Mutating a minibinder against an HTH LysR-type domain-containing protein

The target is an HTH LysR-type domain-containing protein from Alphaproteobacteria.

Target sequence: MATLSIRIDLGQDNRVGPGKVQLLEMIAEHGSISAAGRALGMSYRRAWMLVEAMNTGFGQPVVESQIGGKAGGGARLSAFGTDVIAHYRAIERAAEKAAAPFLARLAPQRTEAGALDPAEDPRPPDERGSNAPYAASERST

Starting minibinder sequence: SPPLPLRIRIIKNGVTIDIDVHQDEPVKEEDVEDLLKTLDGWEVSEKFDPATNIAILYLKNDDDEVELTFLLAPEPQ

All structures and changes in binding described here are computed predictions, and none has been confirmed by measurement.

D31N may leave the binder about as potent as the starting design, which remains the current lead. In the binder's first helix, D31 only grazes target R105 and L106, and asparagine does the same while also brushing P108. The negative charge appears dispensable at this peripheral site.

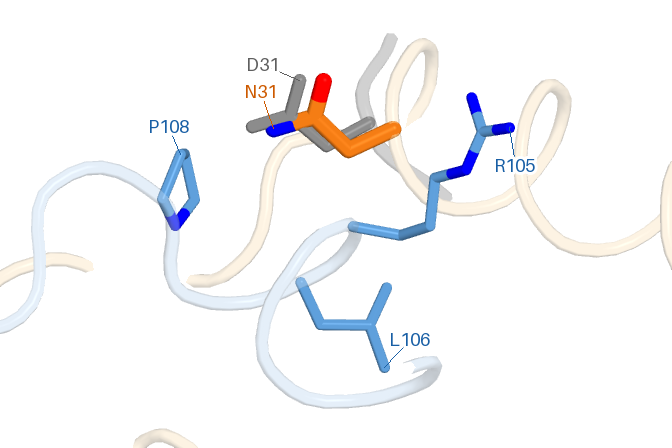
D31N beside target R105, L106 and P108, with the old side chain gray, the new one orange and target residues blue. Each close-up shows one of several predicted models, with close polar atoms joined by dashes; the discussion ignores those that don't recur across predictions.

With L6N+L68F, predicted binding comes out far weaker than for the current lead, and both mutations are dropped. Binder L6, in the first strand, rests on target L106, while L68, in the fifth, rests on target F102. The variant has no reliable bound pose. A polar amide against leucine or a bulky ring against phenylalanine could each disturb the packing.

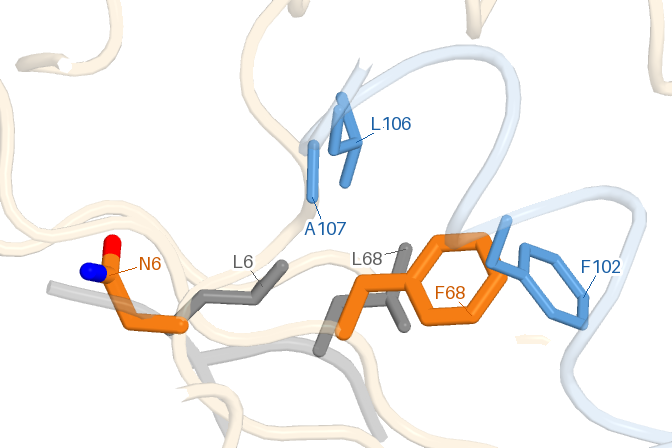
L6N+L68F laid onto the earlier design's pose, with target F102, L106 and A107.

When S1L+I17F is introduced, the modelled complex is much weaker, so the lead stands. Binder position 1 makes no steady contact with either side chain. I17, in the binder's second strand, packs against target I8, I91 and A95, but phenylalanine keeps only I91, and the neighboring first strand rearranges its contacts. The ring may fit this site poorly, although its effect is not isolated.

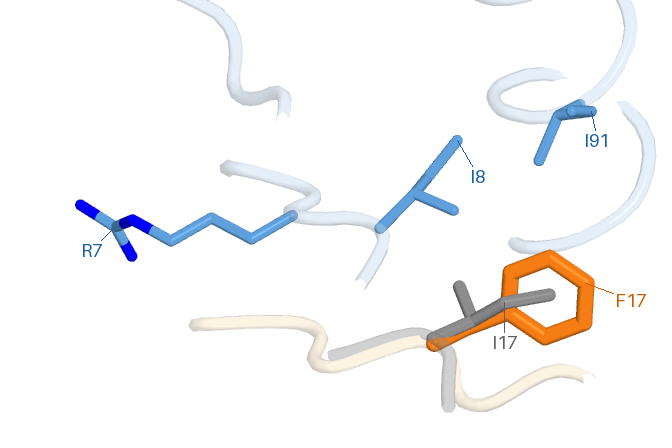
I17F with target R7, I8 and I91, the old binder laid onto the new pose.

The I17L+L68A variant shows far poorer predicted binding and is set aside. Leucine at binder position 17 keeps target I8 and I91 but loses A95. Alanine at 68 gives up target F102 and only skims L106, while binder W42 comes against F102. Shortening L68 plausibly leaves a hydrophobic gap, though the change of branching at 17 could also matter.

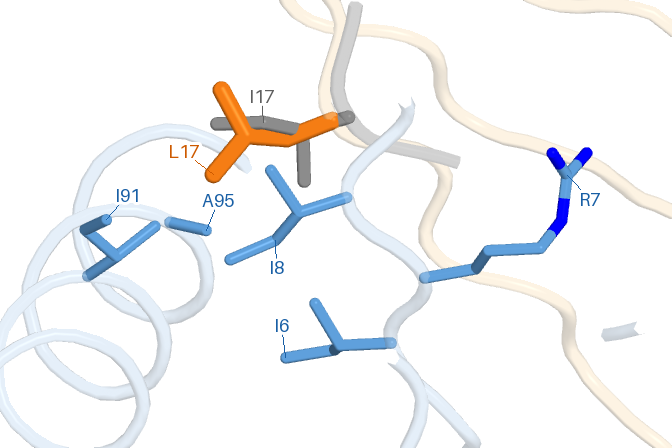
I17L with target I6, R7, I8, I91 and A95.

The predicted affinity conferred by R7E+L68F trails that of the current lead by a wide margin, and neither mutation is kept. Binder position 7, in the first strand, has no stable target contact before or after its charge is reversed. F68 touches target F102 and adds L106, but binder I8 loses target A99 and F102. Both variants carrying L68F fare badly, which suggests crowding, but each has a second mutation.

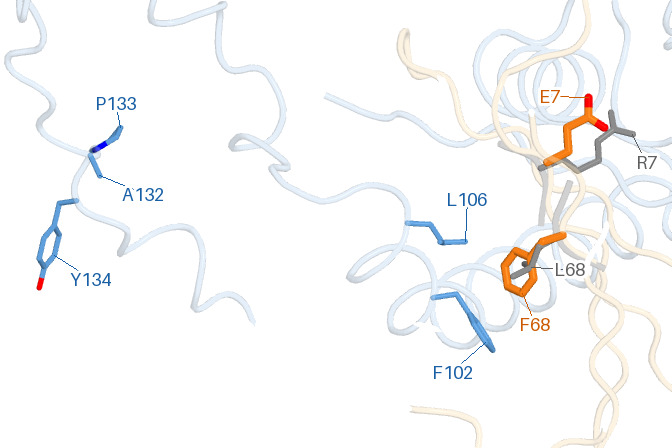
R7E+L68F with target F102, L106, A132, P133 and Y134.

L4M may leave the binder's potency about the same, and the lead is unchanged. Binder position 4 lies in the N-terminal loop, where neither leucine nor methionine holds on to the target, so a conservative swap probably has little to alter.

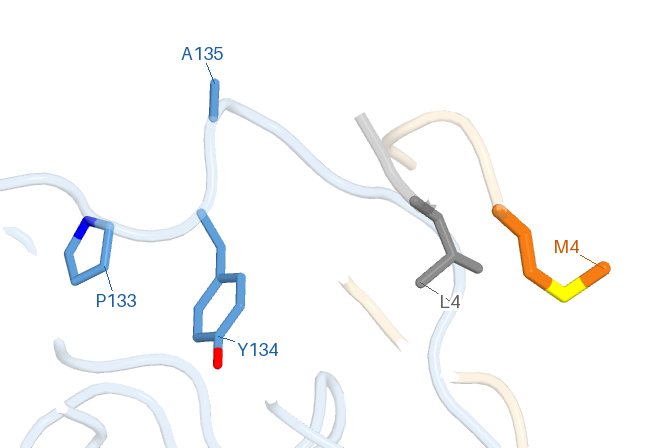
L4M with target P133, Y134 and A135.

With D18Q+V21T, computed binding comes out weaker than for the current lead, and the pair is discarded. Both positions lie in the binder's second strand, which pairs with a target strand. Q18 keeps the backbone hydrogen bond to target R7, and T21, like valine, packs against target L4. Binder I8 and I10, however, lose contacts on the target helix. Threonine puts a hydroxyl into a nonpolar site, a plausible cost that cannot be separated from D18Q.

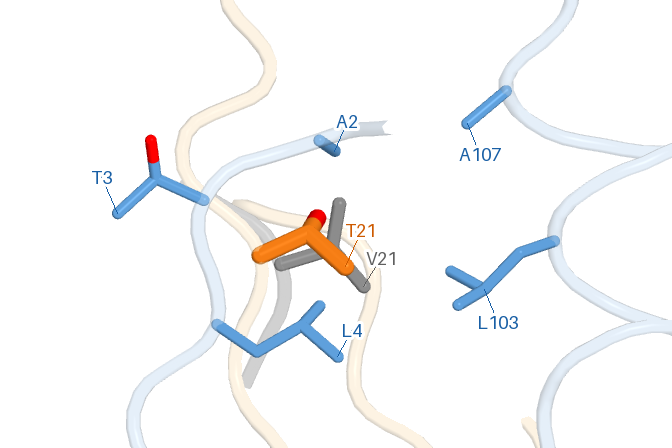
V21T with target A2, T3, L4, L103 and A107.

When Q23L is introduced, the predicted complex is weaker, and the lead keeps its glutamine. Binder Q23, in the loop after the second strand, touches target A2 and A107, whereas leucine retains only A107. Binder V21 trades target L4 for L103, and binder H22 loses its backbone hydrogen bond to target T3. Leucine seems to unsettle this end of the strand pairing.

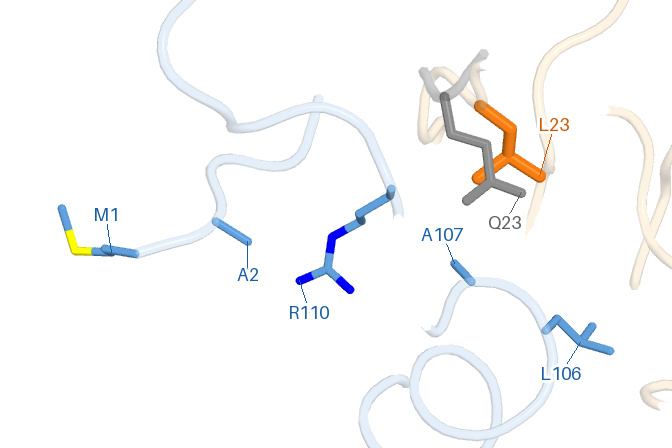
Q23L with target M1, A2, L106, A107 and R110.

The L4Y+T16S variant shows poorer predicted binding and is not carried forward. Tyrosine at binder position 4 makes no lasting target contact, and serine at 16, in the second strand, preserves the backbone hydrogen bond to target D9. The contacts do not explain the decline.

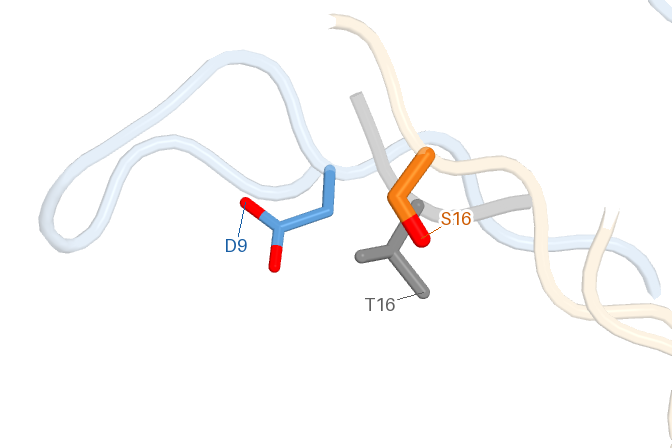
T16S beside target D9.

The modelled affinity conferred by V21A falls far below that of the current lead, which keeps its valine. Binder V21 packs against target L4, but alanine only grazes T3, L4 and L103. Next door, binder H22 loses both its packing and its backbone hydrogen bond with target T3, and binder I10 leaves target A95. This single mutation suggests that valine's branched, nonpolar side chain anchors the paired strands.

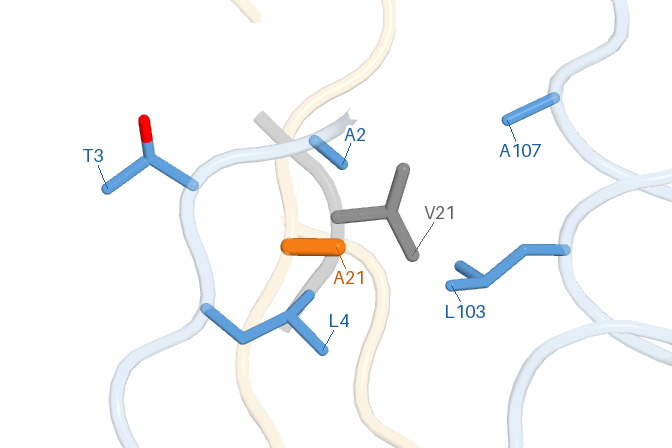
V21A with target A2, T3, L4, L103 and A107.

L6E+L35I may render the binder far less potent than the current lead, and both mutations are dropped. Binder L6 covers target L106, and L35, in the first helix, lies against target F102, R105 and L106. No dependable pose emerges for the variant. Like asparagine earlier, glutamate puts a polar group at a hydrophobic contact, but isoleucine's different shape may also contribute.

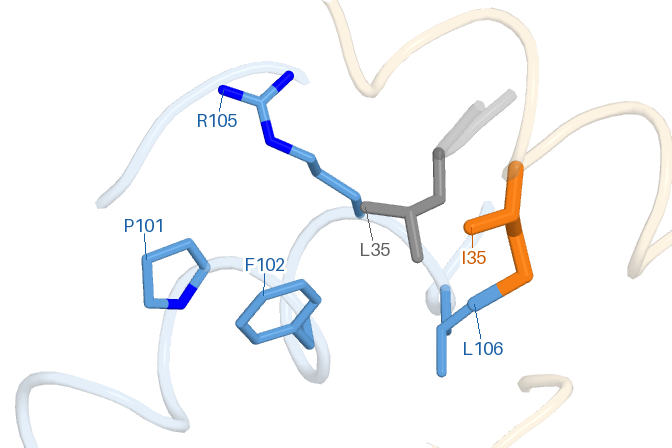
L35I with target P101, F102, R105 and L106.

With L35R+L59M, predicted binding comes out much weaker, and the lead again stands. Binder L59, in the fourth strand, joins L35 in surrounding target F102. The variant cannot be placed on the target with confidence, so its contacts are unknown. Arginine would bring positive charge into a nonpolar cluster beside target R105, though methionine's share is untested.

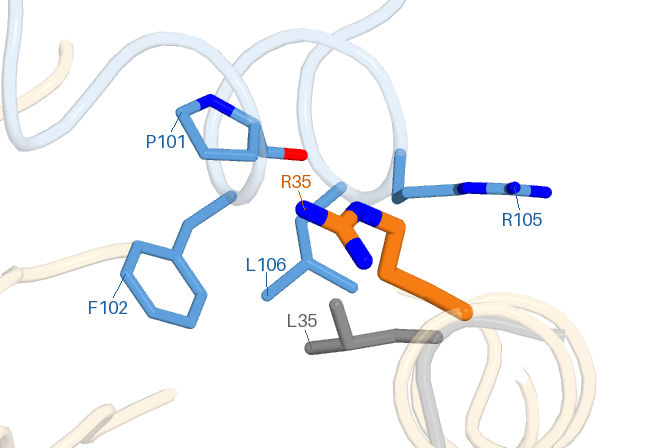
L35R laid onto the earlier design's pose, with target P101, F102, R105 and L106.

When T16Q is introduced, the computed complex is about as tight as before, and the lead is retained. Binder Q16 keeps the backbone hydrogen bond to target D9 and adds packing against it. Binder I8 loses target F102, as it also does with D31N, so that loss alone is a poor guide to the outcome.

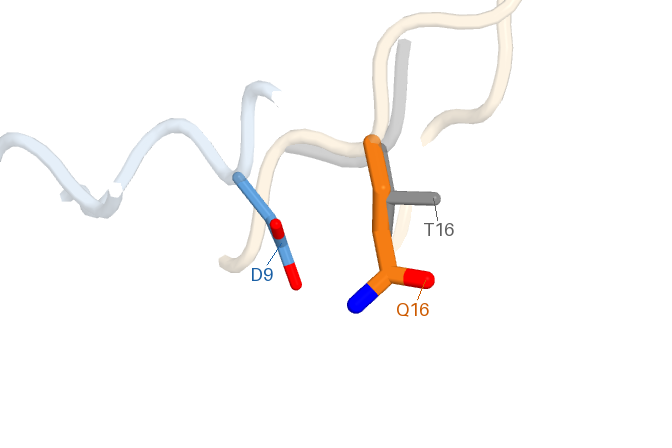
T16Q beside target D9.

The Q23L+D31N variant shows poorer predicted binding and is set aside. Binder L23 again keeps target A107 but loses A2, binder H22 slips off target T3 and L4, and N31 stays at the fringe. Since D31N alone changes little and Q23L alone is unfavorable, the leucine is the likely cause.

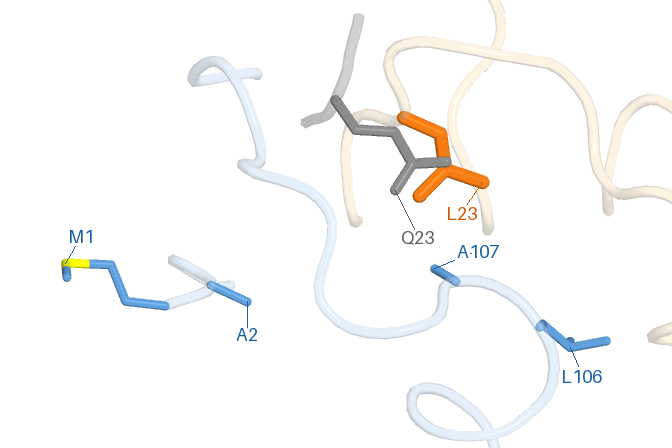
Q23L with target M1, A2, L106 and A107.

The predicted affinity conferred by I10F exceeds that of the current lead, and this variant becomes the new lead. Binder I10, in the first strand, touches target A95. Phenylalanine instead reaches A98, A99 and F102 further along that helix, while binder I8 gives up A99. The small alanines probably leave room for a broad ring to lie against the helix.

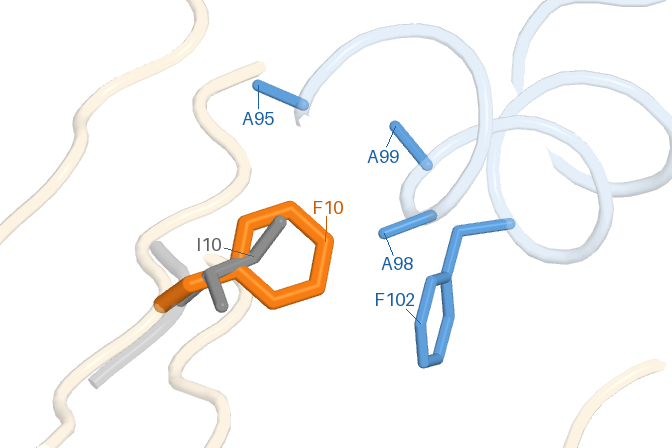
I10F with target A95, A98, A99 and F102.

V27I, added to the I10F lead, may leave potency about the same, and it is not adopted. In that lead, the binder's loop residue V27 makes only slight contact with target L106, whereas the longer isoleucine packs against it. Closer contact here brings no evident gain.

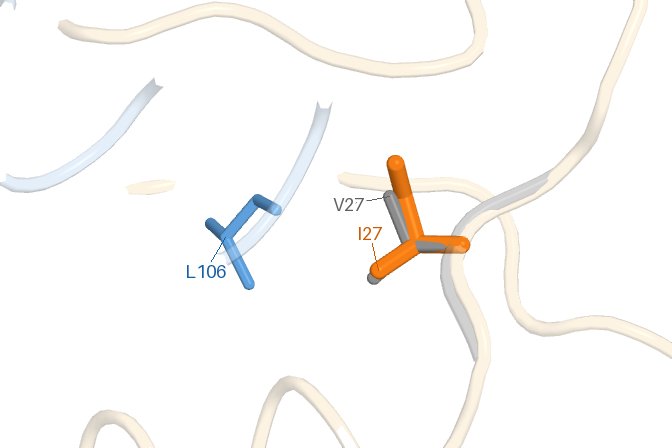
V27I beside target L106, the old binder laid onto the new pose.

With I19V+E29Q, predicted binding comes out stronger than for the current lead, and both mutations join I10F. Binder I19, in the second strand, packs against target L4, I6 and A95; valine keeps these and adds A99. Binder I8 also regains target A99, and V27 settles onto target L106. Position 29, in the binder's first helix, has no steady contact in either form. The smaller valine may let the surfaces sit closer, but removing the charge at 29 could also contribute.

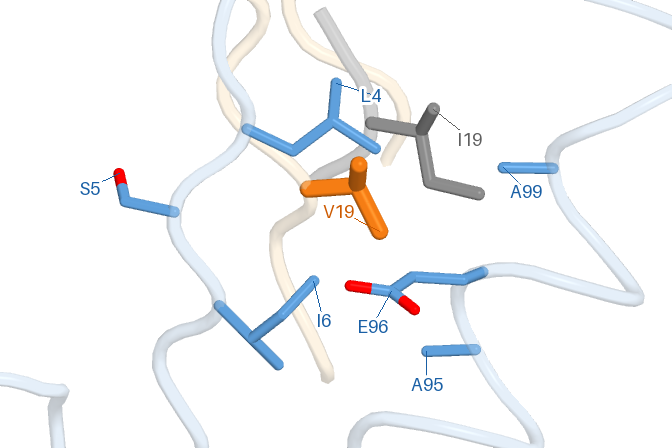
I19V with target L4, S5, I6, A95, E96 and A99.

The best design overall is I10F+I19V+E29Q, which has a confidently modelled interface and is predicted to bind better than the starting design.

Final minibinder sequence: SPPLPLRIRFIKNGVTIDVDVHQDEPVKQEDVEDLLKTLDGWEVSEKFDPATNIAILYLKNDDDEVELTFLLAPEPQ

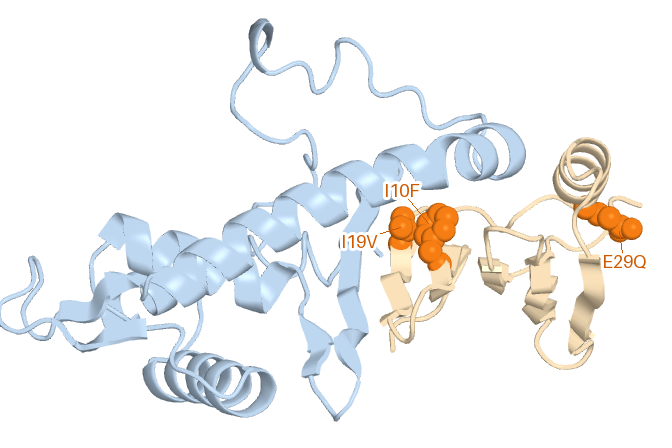
The whole final complex, with the target pale blue, the binder pale orange and the side chains changed by I10F+I19V+E29Q as orange spheres.

For this target, the predictions favor a binder that pairs with an exposed strand and covers the adjacent hydrophobic helix. Binder positions 16, 18, 20 and 22 make backbone hydrogen bonds to target D9, R7, S5 and T3. Between them, the favored side chains are nonpolar and beta-branched: I17 against target I8 and I91, V19 against L4, I6, A95 and A99, and V21 against L4 and L103. Glutamine is preferred to leucine at binder position 23.

Along the helix, the predictions favor an aromatic ring at binder position 10, over target A98 and A99, and aliphatic side chains around target F102 and L106, supplied by binder L6, I8, L35, L59, V66 and L68. Conservative changes at binder positions 4, 16, 27 and 31 can be tolerated, though none offers a predicted gain. The clearest things to avoid are alanine at 21 and leucine at 23. Polar or charged residues at 6, 21 and 35, and changes of size or shape at 17, 35 and 68, also look unfavorable, but that evidence comes only from paired mutations.